Mutating a minibinder against a bacterial phosphoribosyltransferase

The target, a bacterial phosphoribosyltransferase or possibly one domain of it: MPTAEAVSAIFERITERYQEPVPIGGRCESNLFYRVEDLTEQDLNVCAEYVAWRIKNVIAPNVPELFLKLPGGYSFFAERLCTIYSELILGGREIPLEQYLESKLYNGHGEKYKGKCALLVTDVITTARSSLEAHTKATLRGIRVLCWATLIDRTFGPGPVSVVSAYTGAPVRVLTQIG

The starting design, a 68-residue minibinder: MKKVYLEESSLKGFSDETKDKAKDAAAKAFVDAIIDDGLNVFDSDYYFILELDENGNPTKVSLRAEEK

In silico complex, binder last:
């Protein structure tokens, strides 16, 4: 099982530090930029296993039946997390991974996943707006979102877990990799 | 112009594409209300309103909030 130290070492390698703030998405800026596109397959396996066990502990006894990948990712983290979760936690039982795109997931077949438990997955969360929108779109289609999972949580303000839980009424947790 | 609550019954008879657009518009209105307008679902009830034109076609989805 990967350690927090192993994950931190991976992220230290991909951290870029700037003298002036640079855009990091969501109309946010920072002196730190994480080049998630530079994560190797082995790096993603380590990160995905670390996150997968934390997800299992947070959502127990619920079992995810669907992974929803948010748009705008620069890595294959969602794909790796879905594979590793299936292999290590579910004994090889496959879980569908759907990309959050209007034309595929919500193409008039809301009943396809109605009543299913899902995880939302993305590389980076900045303002949580896109994650909250995806969560709400899923909820309006009868999907129960158990957890949000991300490599990097860069949310500002009162904290992403408390904001999401307070405004959606759902017990949702944002799982981060950066300690 | 007619306003109805956004529900399964009010969407009955529309195409799957129209139903999806209405739900997507509702999601956006909800997120805007929370993030931009400070809606707190523990202090307020909220409802999605589907607006229909004279021909019965959806034109807009909005959110109405009332203090509990």
């Amino acid at each position: 099982m990967p350690t927090a130290e192993a994950v931190s070492a991976i992220f230290e390698r991909i951290t870029e530090r700037y003298q002036e703030p640079v855009p990091i998405g969501g109309r946010c800026e920072s002196n730190l930029f994480y080049r998630v596109e530079d994560l190797t397959e082995q790096d993603l396996n380590v990160c995905a296993e670390y996150v997968a066990w934390r997800i299992k502990n947070v959502i127990a006894p619920n079992v995810p039946e669907l992974f929803l990948k948010l748009p705008g990712g620069y890595s294959f983290f969602a794909e790796r997390l879905c594979t590793i979760y299936s292999e290590l936690i579910l004994g090889g039982r496959e879980i569908p991974l759907e990309q959050y795109l209007e034309s595929k997931l919500y193409n008039g077949h809301g009943e396809k996943y109605k009543g299913k438990c899902a995880l939302l997955v993305t590389d980076v969360i900045t303002t949580a707006r896109s994650s909250l929108e995806a969560h709400t779109k899923a909820t309006l289609r009868g999907i129960r979102v158990l957890c949000w999972a991300t490599l990097i949580d860069r949310t500002f303000g009162p904290g992403p877990v408390s904001v999401v839980s307070a405004y959606t009424g759902a017990p949702v947790r944002v799982l981060t990799q950066i300690g | 112009m007619k306003k109805v609550y956004l529900e399964e019954s009010s969407l009955k008879g529309f195409s799957d594409e129209t139903k999806d657009k209405a739900k997507d518009a509702a999601a956006k209105a909800f997120v805007d209300a929370i993030i931009d307008d400070g809606l707190n679902v523990f202090d307020s009830d909220y409802y999605f309103i589907l607006e229909l034109d004279e021909n019965g076609n959806p034109t807009k989805v909005s959110l109405r909030a009332e203090e509990k």

The target site centres on a helix bearing R129, L132, E133, T136, K137, L140 and R141. At one end lies the loop from Y106 to K114, and toward the other a nonpolar patch of V163, A166 and Y167. The binder lays its first helix along this surface, with A27, F30, V31, I34 and I35 doing the central packing. Binder D20 and D24 form salt bridges with target R141, and binder D32 and D36 with target R129, while the following loop reaches the nonpolar patch. Every structure and effect on binding here comes from computational prediction, not measurement. Each mutant is built on and compared with the current lead, initially the starting design.

The bottom line on F30W is much poorer predicted binding. Binder F30 rests against target T136, and with tryptophan there the binder has no reliable placement. The larger indole probably fits badly in the middle of the interface.

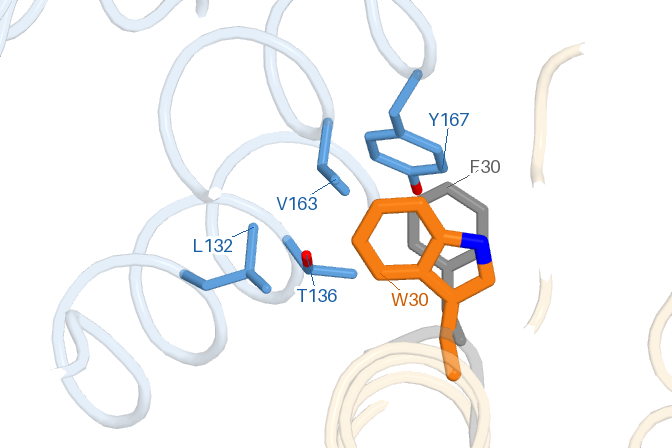
F30W, with the old side chain in gray, the new one in orange, and target L132, T136, V163 and Y167 in blue. These views use one predicted model apiece and draw its polar contacts as dashes; some don't hold up in repeat predictions, and the text doesn't count them.

The binder with F30G is predicted to fall far short of the current lead. Glycine removes the ring that meets target T136, and no convincing complex forms. Lost packing is a likely cause, perhaps compounded by glycine's tendency to loosen a helix.

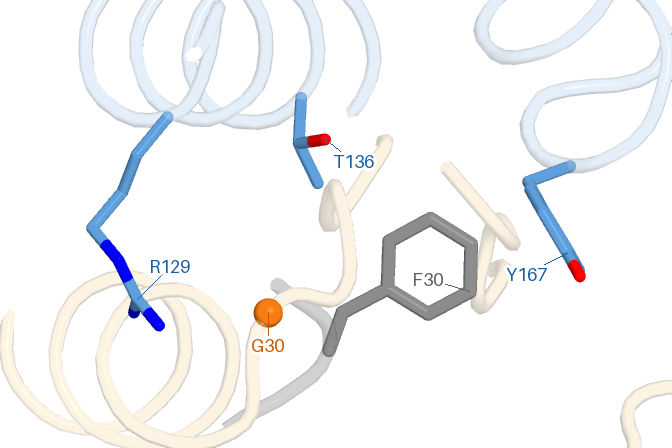
F30G laid onto the earlier design's pose, with target R129, T136 and Y167.

For N40R, we'd expect weaker binding than the current lead's. The binder's loop asparagine lies against target Y167, whereas arginine finds no lasting partner. Binder F30 and Y46 pick up Y167, and binder I34 picks up target V163, but these gains do not compensate. A long, charged side chain may simply be ill suited to this nonpolar patch.

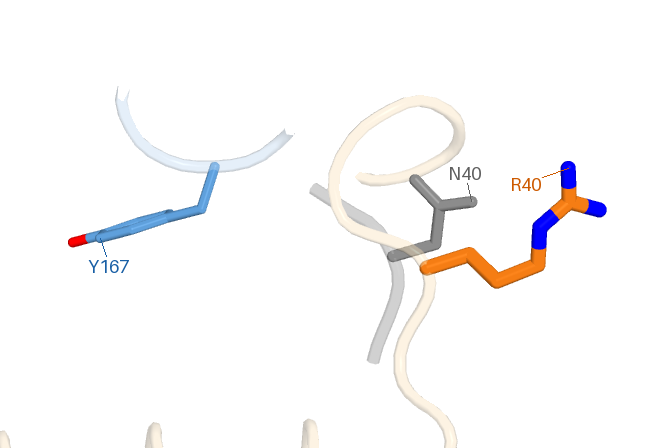
N40R beside target Y167.

L39E+V41A comes down to poorer predicted binding. Binder L39 only grazes target Y167 and binder V41 packs against it; neither replacement holds a contact. Binder I34 gains target V163, but binder D36 loses its salt bridge to target R129. Stripping nonpolar surface from the loop plausibly hurts, though we cannot divide the cost between the mutations.

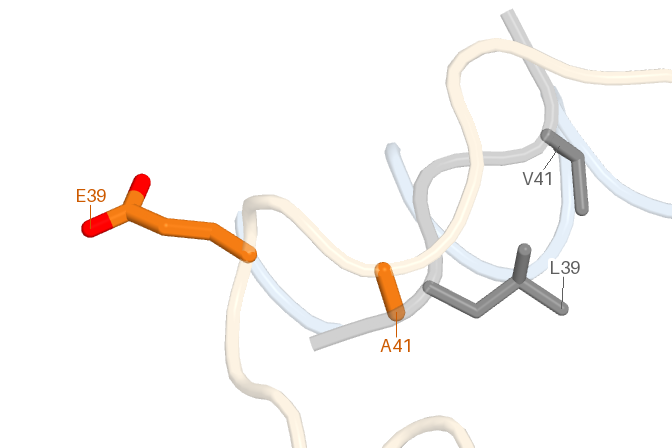
L39E+V41A, with the old binder laid onto the new pose and no target residue close enough to draw.

The binder with L6F+K23R is predicted to outbind the current lead. Binder K23 lies against target L140 and R141. Arginine keeps the L140 contact, hydrogen bonds to that residue's backbone and forms a salt bridge with target E111. Binder F6 just brushes L140, where leucine has no steady contact. Nearby, binder D20 settles against target G108 and adds hydrogen bonds to the H109 and G110 backbone, giving up its Y106 contact and a backbone hydrogen bond to R141. Binder I34 also leaves target Y167.

Arginine's branched, charged tip can engage several acceptors at once, which makes it the likelier contributor, but neither mutation is tested alone. Both are carried forward in the new lead.

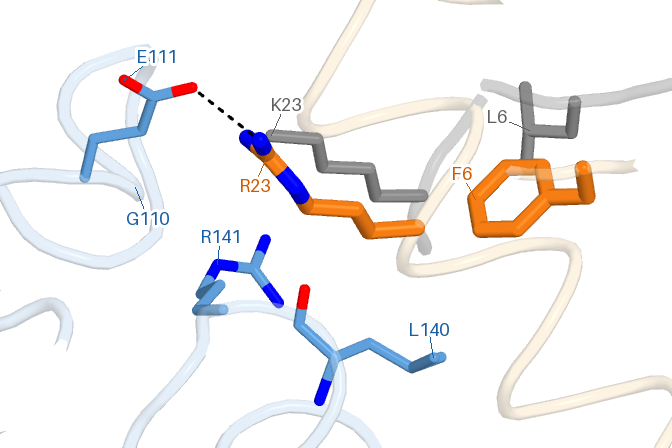
L6F+K23R with target G110, E111, L140 and R141.

For F30S, we'd expect far weaker binding than the current lead's. In this lead, binder F30 spans target T136 and Y167; with serine, the binder's position becomes uncertain. A small hydroxyl group presumably cannot stand in for that broad nonpolar face.

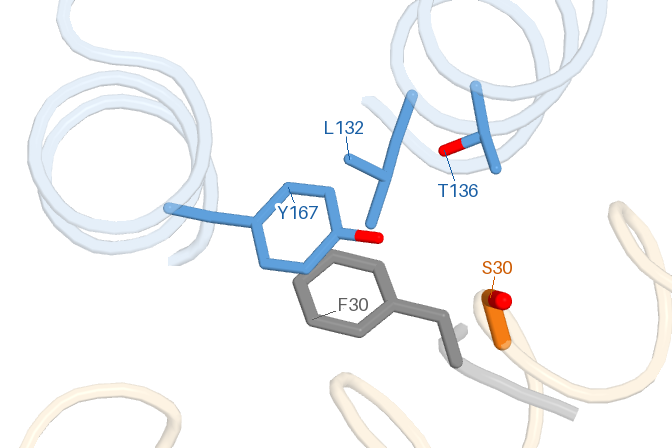
F30S with target L132, T136 and Y167.

The verdict on V41P is much poorer predicted binding. Binder V41 now sits on target A166, and proline moves that contact to V163. Binder K21 and I35 gain target Y106 and P160 respectively, while binder D20 stops packing on target G108. Proline's constrained backbone may reshape the loop unfavorably, although the contacts alone don't explain so large a loss.

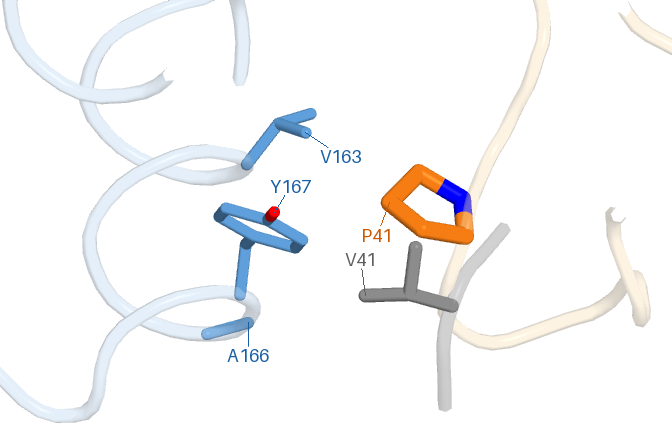
V41P with target V163, A166 and Y167.

The V31Y mutant is predicted to underperform the current lead by a wide margin. Binder V31 nestles among target R129, L132 and E133. Tyrosine keeps R129 and L132 but loses E133, and the binder adopts a different pose. This suggests the helices sit too close here to accommodate a long aromatic side chain.

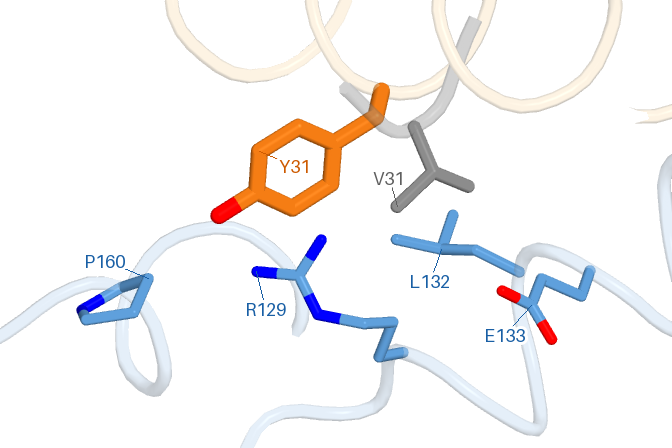
V31Y with target R129, L132, E133 and P160.

With R23M+I34R, we'd expect binding to be far weaker than the current lead's. No dependable pose emerges. Methionine cannot reproduce binder R23's salt bridge to target E111 or its hydrogen bond to the L140 backbone, and I34R puts a charge where isoleucine packs against target L132 and V163. Either change could be responsible.

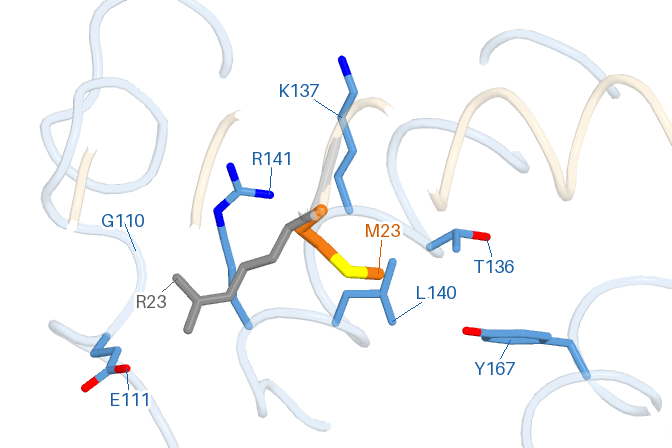
R23M laid onto the earlier design's pose, with target residues including G110, E111, L140 and R141.

The bottom line on D20Y+D32Q is a large drop in predicted binding. Binder D20 hydrogen bonds to the backbone of target G108, H109 and G110 and pairs with R141, while binder D32 pairs with target R129. With both carboxylates gone, the binder cannot be placed with confidence. Tyrosine looks a poor substitute against that loop, but its effect is inseparable here from the glutamine's.

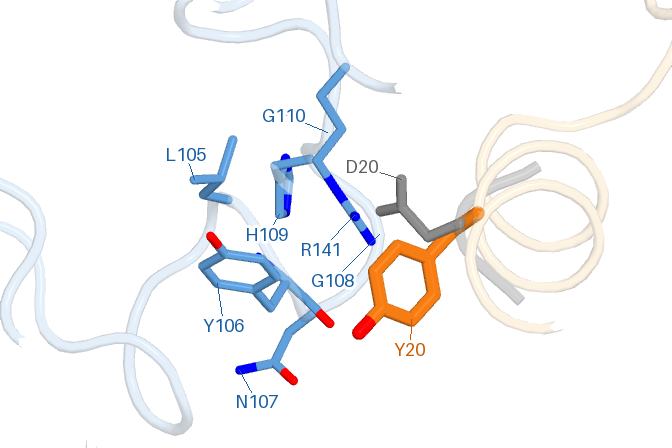
D20Y laid onto the earlier design's pose, with target L105 through G110 and R141.

The binder with R23I is predicted to trail the current lead badly. Isoleucine packs against target K137, L140 and R141, but forfeits arginine's bonds to E111 and the L140 backbone. The pose shifts: binder D16 moves from target G108 to Y106, binder D20 loses its hold on G108, and binder D24 gains a salt bridge with target K137. Packing alone seems insufficient at position 23, where a long, basic side chain apparently helps keep the helix in register.

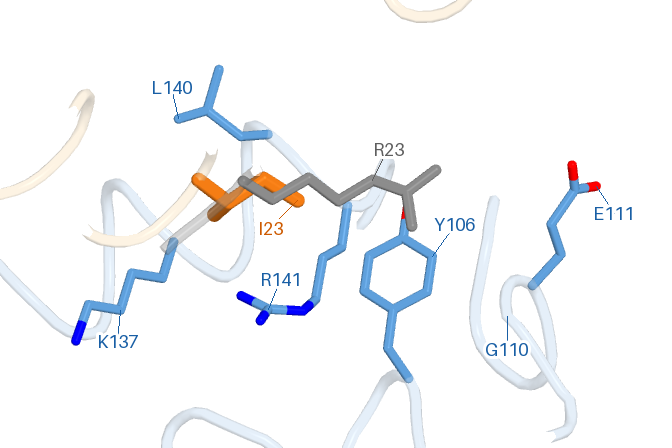
R23I with target Y106, G110, E111, K137, L140 and R141.

For K12T+V41A, expected binding is much weaker than the current lead's. Neither lysine nor threonine at binder position 12 steadily touches the target. Alanine trades binder V41's packing on target A166 for a glancing contact with Y167, and binder D20 no longer packs on target G108. V41A is the natural suspect, given its presence in an earlier weaker mutant, but it is never isolated, and K12T could act through the binder's fold.

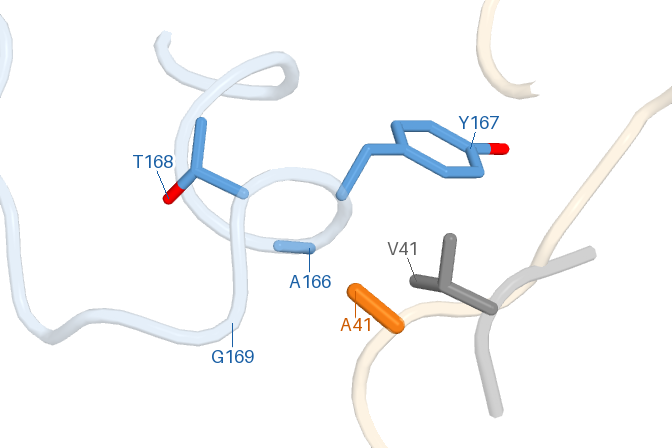
V41A with target A166, Y167, T168 and G169.

The upshot of K19F+I35D is much poorer predicted binding. Binder K19 only skims target E111, while binder I35 leans on target R129; the mutant has no well-defined pose. Aspartate beside arginine might look attractive, but it sacrifices nonpolar surface and adds charge near binder D32 and D36. That could explain the loss, though K19F may share the blame.

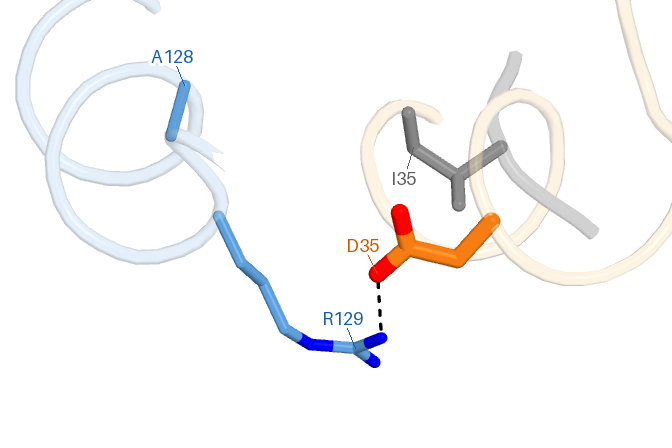
I35D with target A128 and R129.

The binder with I35F is predicted to bind more tightly than the current lead. Where isoleucine meets only target R129, phenylalanine also reaches T127 and L132. The broader ring appears to cover surface left open at this end of the site, outweighing the loss of binder D20's packing on target G108. I35F joins L6F+K23R in the lead.

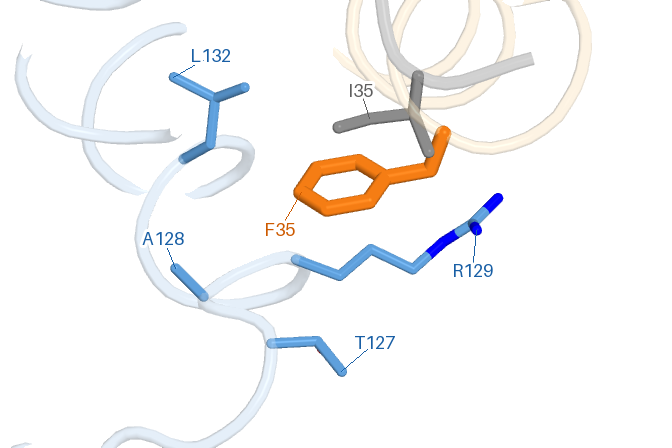
I35F with target T127, A128, R129 and L132.

For F30V+V41L, we'd expect binding far below the current lead's. Binder F30 now packs against target L132 and T136; valine keeps T136 but exchanges L132 for Y167. Binder L41 also settles on Y167, where V41 makes only a faint contact with target V163, and binder D20 loses its hydrogen bond to the target H109 backbone. A cost for losing the ring would fit the other F30 mutants, but the leucine may also contribute.

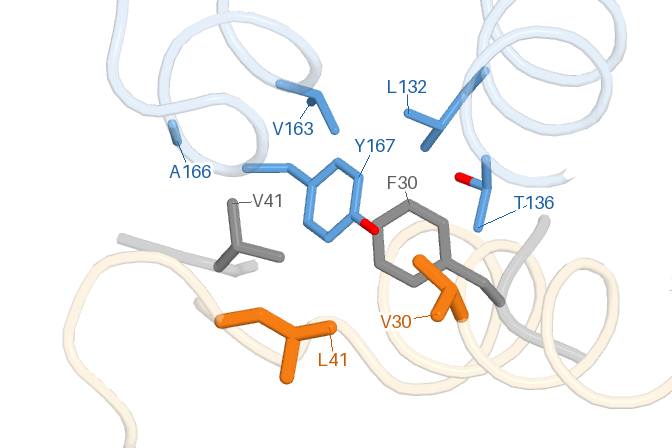
F30V+V41L with target L132, T136, V163, A166 and Y167.

The best design overall is L6F+K23R+I35F, with a confidently modelled interface and far better predicted binding than the start: MKKVYFEESSLKGFSDETKDKARDAAAKAFVDAIFDDGLNVFDSDYYFILELDENGNPTKVSLRAEEK

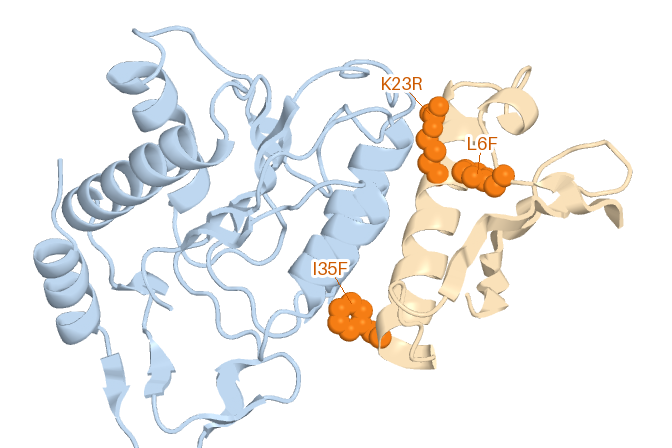
The final complex, with the target in pale blue, the binder in pale orange and the side chains of L6F+K23R+I35F as orange spheres.

Against this target, the predictions favor a helix with a closely fitted nonpolar centre and charged residues toward both ends. Binder A27, F30, V31 and I34 cover the target helix around L132 and T136. Position 30 prefers phenylalanine to the larger and smaller residues tried, and position 31 prefers compact valine to tyrosine. Position 35 has room for an aromatic ring against target T127, R129 and L132.

Among the polar contacts, the favored design has arginine at binder position 23, gained together with F6, linking target E111 to the L140 backbone. It keeps binder D20 against the target's G108 to G110 backbone, D20 and D24 opposite target R141, and D32 and D36 opposite target R129, although none of these acids is tested alone. At the edges, binder E8 pairs with target K114, and binder F42 and Y46 rest on target A166 and Y167.

The predictions argue against resizing binder F30, adding bulk at 31 or making 23 nonpolar and, less directly, against putting charge at 34 or 35. They also favor leaving the binder loop from L39 to V41 alone, since every mutant that alters it is expected to bind more weakly.